# Mutating a nanobody against holo-[acyl-carrier-protein] synthase

The target was bacterial holo-[acyl-carrier-protein] synthase.

Target sequence: MTDKHQPLKPGNVVAHGLDVVDMADFTRLMNEQADDFLDRYFTRGELTTADEGGNRIERLASRFAIKEAVLKALGTGWGDGIAFTDVEVVSQRTGAPTVVLHRRLVAIADEQGIVRWLVSASHTTMVAMASVIALAS

Starting nanobody, numbered sequentially rather than by an antibody scheme: QVQLVESGGGLVQAGGSLRLSCAASGITNKILLMGWYRQAPGKERELVAGIYTYLSKTYYADSVKGRFTISRDNAKNTVYLQMNSLKPEDTAVYYCAADVRMAFVPDYWGQGTQVTVSS

All structures and outcomes here were predicted by computer, and none was tested in the laboratory.

1. The mutation p.Leu32Phe left the modelled interface about as good as before. In the nanobody's CDR1, Leu32 had rested against target Arg40, whereas the phenylalanine met target Tyr41 and Phe84. Aromatic neighbours suit a ring, but this apparently just traded one contact for others. The starting design remained the running best.

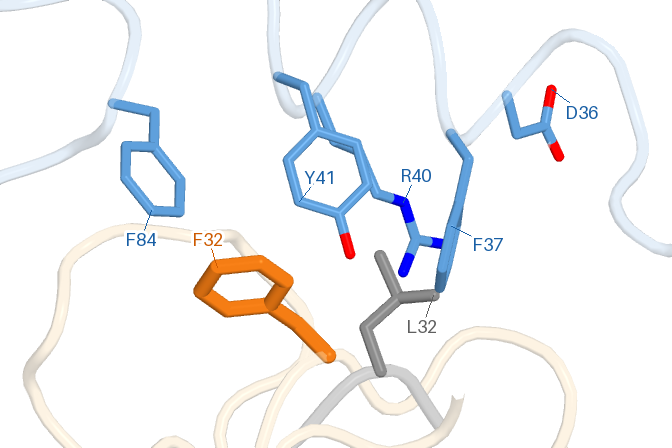
Close-up of p.Leu32Phe near target Arg40, Tyr41 and Phe84, with the old side chain gray, the new one orange and target residues blue. Each close-up shows one of several predicted models, with close polar atoms joined by dashes; the discussion ignores those that don't recur across predictions.

2. The variant p.Leu32Lys/p.Ala103Val was predicted to bind more weakly and was dropped. It could not be placed reliably on the target. Lysine may have been repelled by target Arg40, and valine may have crowded CDR3 where Ala103 had skimmed target Gly81, Ile82 and Ala83. Either mutation could have been responsible.

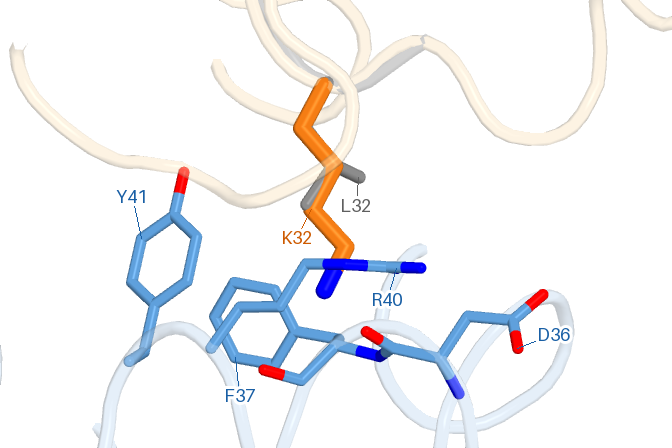
p.Leu32Lys, overlaid on the earlier pose, near target Asp36, Phe37, Arg40 and Tyr41.

3. With p.Leu32Phe/p.Val105Thr, the modelled interface improved, giving a new running best. Phe32 found no lasting partner this time. In CDR3, Val105 had only grazed target Gly81, but threonine, similar in shape and carrying a hydroxyl, hydrogen-bonded to that residue's backbone. Since p.Leu32Phe alone had been neutral, the threonine probably made the difference, by itself or in combination.

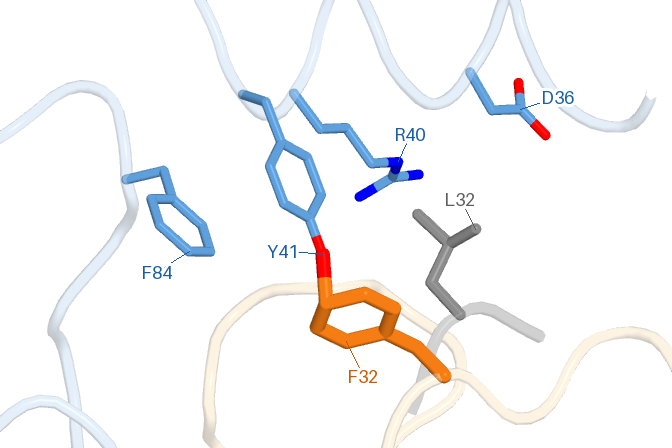
p.Leu32Phe with target Asp36, Arg40, Tyr41 and Phe84.

4. The CDR2 pair p.Tyr52Ala/p.Leu55Phe was predicted to bind more tightly, and both mutations were carried forward. Alanine gave up Tyr52's hydrogen bond to target Glu68 and its contact with target Trp78. Leu55 had touched target Asp25 and Phe64, and the larger phenylalanine also reached target Val21, Phe26 and Leu29. Nanobody Tyr54 exchanged a backbone hydrogen bond to target Arg28 for a bond to target Glu32. Better filling of a hydrophobic patch was a plausible explanation, although this variant could not separate the two mutations.

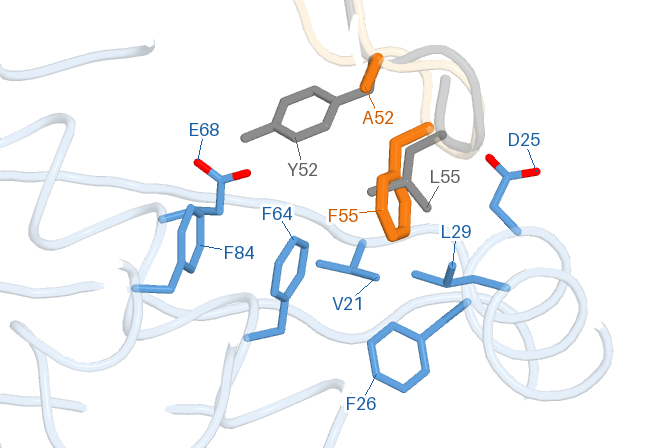
p.Leu55Phe and p.Tyr52Ala among target Val21, Asp25, Phe26, Leu29, Phe64 and Glu68.

5. p.Ser56Thr was predicted to be harmful and was not kept. Both serine and threonine made only marginal contact with target Asp25 from CDR2. Elsewhere, nanobody Phe32 lost contacts it had by then formed with target Leu29 and Phe37, and nanobody Phe55 lost target Val21. The branched side chain may have nudged the loop, at a cost that Tyr54's added contacts did not repay.

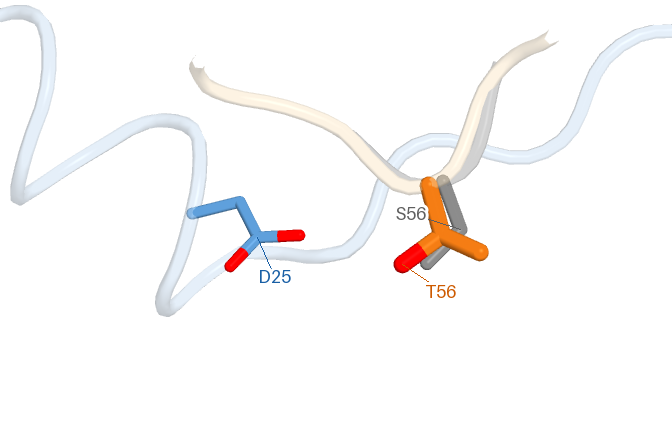
p.Ser56Thr beside target Asp25.

6. The modelled interface deteriorated with p.Phe104Pro, so the running best stood. This CDR3 phenylalanine had nestled against target Gly77, Trp78 and Phe84 and made a backbone-to-backbone hydrogen bond with target Gly79. Proline touched only target Gly81, and the nanobody shifted. Proline has neither an aromatic ring nor a backbone NH to donate, which could explain the loss of both kinds of interaction.

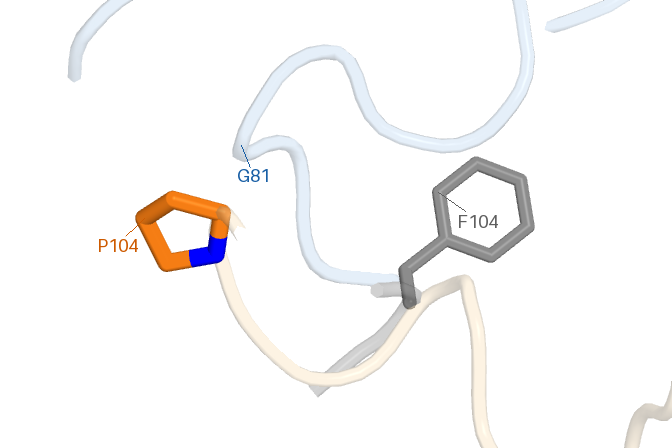
p.Phe104Pro near target Gly81, with the old nanobody overlaid on the new pose.

7. Much weaker binding was predicted for p.Phe32Asp/p.Thr105Tyr, which had no dependable pose and was discarded. Nanobody Phe32 had lain among target Leu29, Phe37 and Tyr41, an unfavourable setting for a small, charged aspartate. Nanobody Thr105 was by then only brushing target Trp78 and Gly79, and tyrosine may have been too bulky there. The two effects could not be separated.

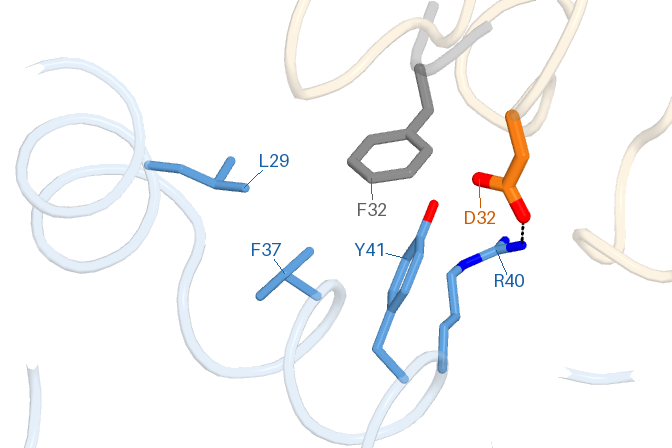
p.Phe32Asp with target Leu29, Phe37, Arg40 and Tyr41.

8. p.Leu33Gln/p.Tyr59Arg made the modelled interface deteriorate sharply and was set aside. Both new side chains, in CDR1 and CDR2 respectively, still touched target Trp78. However, Tyr59's hydrogen bond to target Glu68 was gone, as was the bond from nanobody Tyr54 to target Gln33. Polar and charged groups probably covered the tryptophan less favourably than leucine and tyrosine had, though neither mutation could be blamed individually.

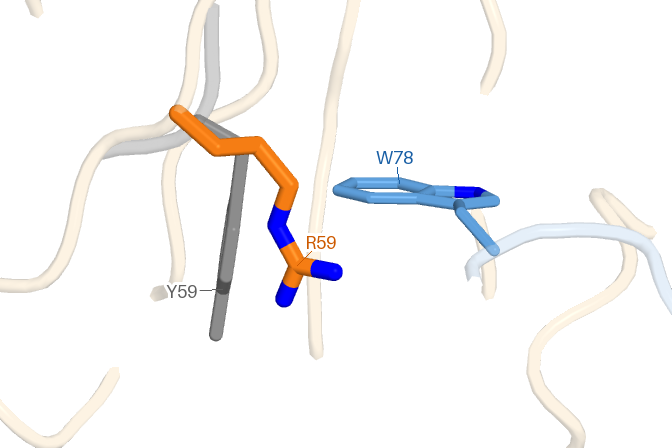
p.Tyr59Arg beside target Trp78, with the old nanobody overlaid on the new pose.

9. On its own, p.Tyr59Asp was predicted to be very harmful, and tyrosine was retained. Aspartate still touched target Trp78 but lacked the hydrogen bond to target Glu68, whose negative charge may have repelled it. Nanobody Phe32 and Met102 also lost contacts. Together with the arginine variant, this suggested that position 59 needed more than a particular charge: tyrosine offered both a ring and a well-placed hydroxyl.

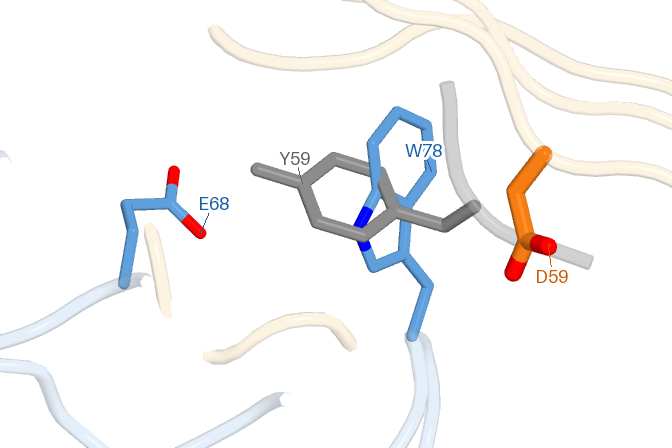
p.Tyr59Asp with target Glu68 and Trp78.

10. Tighter binding was predicted for p.Ile51Val, which became the running best. Neither side chain at this CDR2 position had a persistent contact with the target. Nanobody Phe104 gained target Leu71, while nanobody Phe55 lost target Val21. These contacts did not explain the gain, which may have come from how the loop was supported.

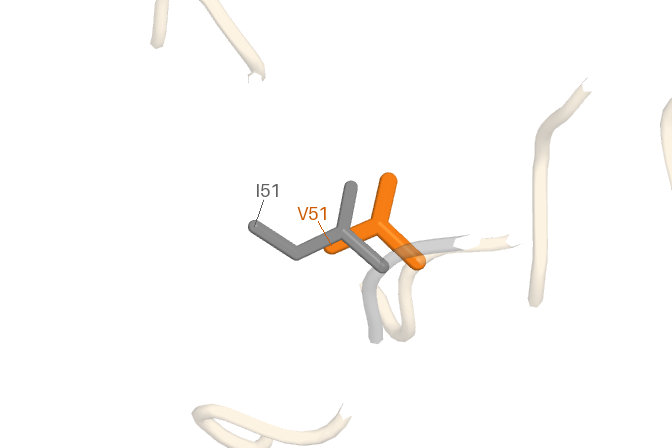
p.Ile51Val, with no target residue close enough to be drawn.

11. p.Tyr54Ser was predicted to weaken binding greatly and was rejected. In CDR2, Tyr54 had leaned on target Arg28 and Leu29 and hydrogen-bonded to target Glu32 and Gln33. With serine, no trustworthy pose emerged. A hydroxyl alone was apparently insufficient without the ring that gave it reach and covered the target helix.

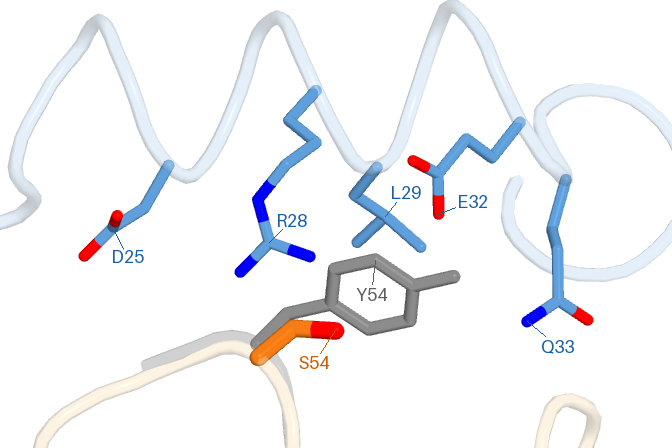
p.Tyr54Ser, overlaid on the earlier pose, near target Arg28, Leu29, Glu32 and Gln33.

12. The mutation p.Leu33Ile was predicted to be helpful and joined the running best. Like leucine, isoleucine sat against target Trp78 from CDR1. The gains lay nearby: framework Tyr37 hydrogen-bonded to the backbone of target Gly79, CDR3 Asp99 bonded to target Trp78, and nanobody Phe104 reached target Tyr41. Moving the side chain's branch point perhaps seated the tryptophan better while keeping its surroundings hydrophobic.

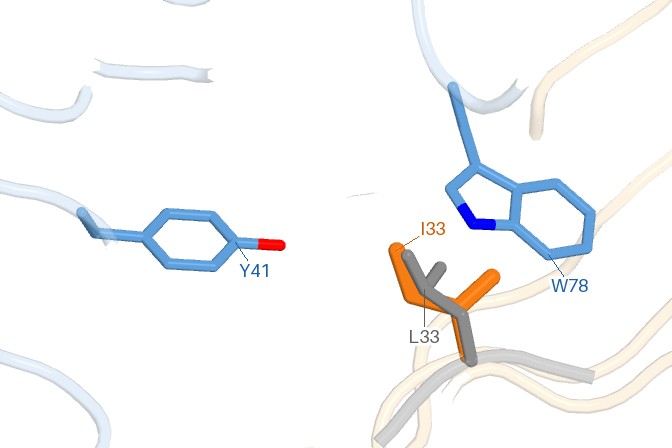
p.Leu33Ile with target Tyr41 and Trp78.

13. For p.Tyr54Gly/p.Pro106Ser, the modelled interface deteriorated severely, and neither mutation was kept. The nanobody's placement became uncertain. Glycine removed the side chain that had spanned target Arg28, Leu29, Glu32 and Gln33, while serine replaced a rigid CDR3 proline lying against target Trp78. Given variant 11, losing the tyrosine may have been enough, so the proline's role stayed unresolved.

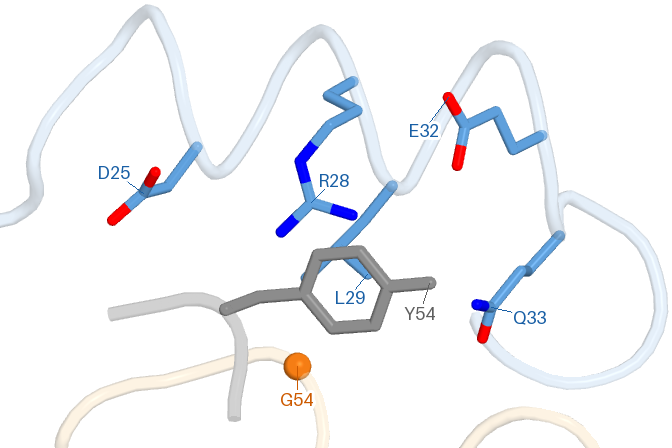
p.Tyr54Gly with target Arg28, Leu29, Glu32 and Gln33.

14. The variant p.Tyr54Lys/p.Phe104Val was predicted to bind far more weakly and was abandoned. It too lacked a credible pose. Lysine could in principle have paired with target Glu32, but it had no ring and would also have faced target Arg28. Valine was probably too small to replace Phe104 among target Tyr41, Leu71, Gly77, Trp78, Ile82 and Phe84. Both nanobody positions had already suffered from single substitutions, so both may have contributed.

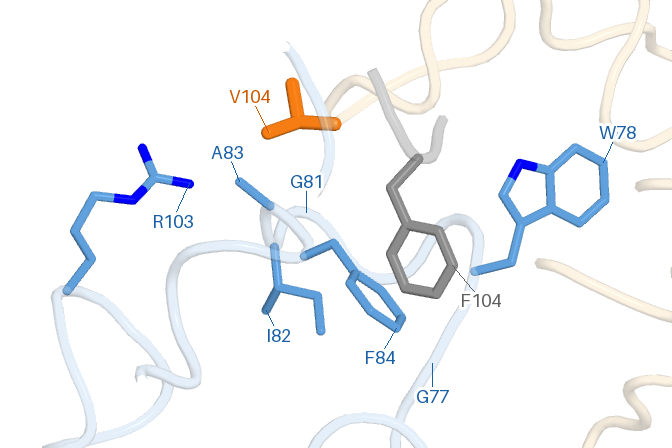
p.Phe104Val, overlaid on the earlier pose, near target Gly77, Trp78, Ile82 and Phe84.

15. p.Asn29His/p.Ala97Ile was predicted to be strongly harmful, leaving the running best unchanged. Each mutation firmed up a faint contact: His29 in CDR1 made a backbone hydrogen bond to target Gln33, and Ile97 in CDR3 pressed against target Trp78. Yet nanobody Tyr37 lost both target Trp78 and Gly79, and nanobody Tyr59 lost its bond to target Glu68. Isoleucine may have crowded the tryptophan's site, though it was not tested alone.

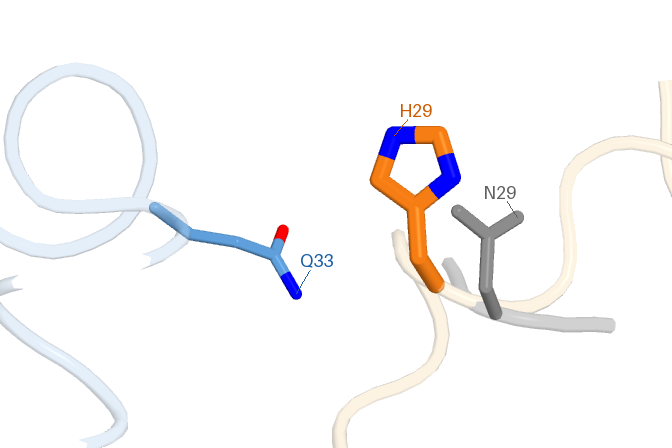
p.Asn29His beside target Gln33.

16. With p.Ala52Tyr, the modelled interface improved, and the mutation was kept. Alanine had made no stable contact, whereas the restored CDR2 tyrosine lay against target Phe64 and hydrogen-bonded to target Glu68. Nanobody Met102 also gained a backbone bond to target Arg40. This suggested that variant 4 had owed its gain to Phe55, and that a successful pair can conceal an unhelpful mutation.

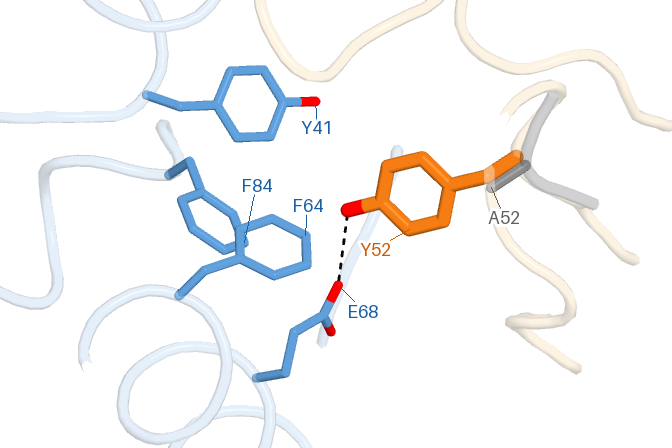
p.Ala52Tyr with target Tyr41, Phe64, Glu68 and Phe84.

Variant 16 was the best overall. It differed from the start by p.Leu32Phe/p.Leu33Ile/p.Ile51Val/p.Leu55Phe/p.Val105Thr and was predicted to bind much more tightly, with a confidently modelled interface.

Final nanobody: QVQLVESGGGLVQAGGSLRLSCAASGITNKIFIMGWYRQAPGKERELVAGVYTYFSKTYYADSVKGRFTISRDNAKNTVYLQMNSLKPEDTAVYYCAADVRMAFTPDYWGQGTQVTVSS

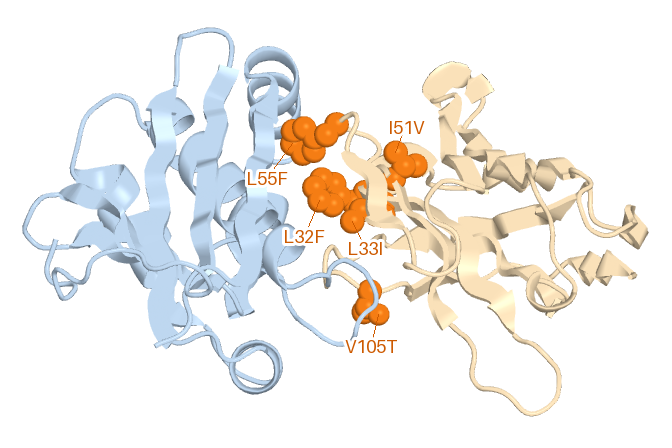
The final complex, with the target pale blue, the nanobody pale orange and side chains that differ from the start as orange spheres.

Against this target, the predictions favoured aromatic side chains at several nanobody positions. Tyr54 supplied a ring and hydrogen bonds along the target helix at Arg28, Leu29, Glu32 and Gln33. Phe55 covered the hydrophobic patch of target Phe26, Leu29 and Phe64, and Phe104 reached among target Tyr41, Leu71, Trp78 and Phe84. Tyr52 and Tyr59 each offered a hydroxyl to target Glu68.

The predictions also favoured a snug, largely hydrophobic enclosure for target Trp78, formed by nanobody Ile33, Tyr37, Leu47, Tyr59, Phe104 and Pro106, with a hydrogen bond from Asp99. Nanobody Lys57, salt-bridged to target Asp19, and Met102, lying along target Phe37, Arg40 and Tyr41, added to the interface but were never varied. Small side chains were preferred at nanobody positions 51 and 56, valine and serine respectively, and probably threonine at 105.

The changes to avoid, on these predictions, were replacing the rings at nanobody positions 54, 59 and 104 and, on the less certain evidence of paired mutations, putting charge at 32, polarity at 33 or extra bulk at 97.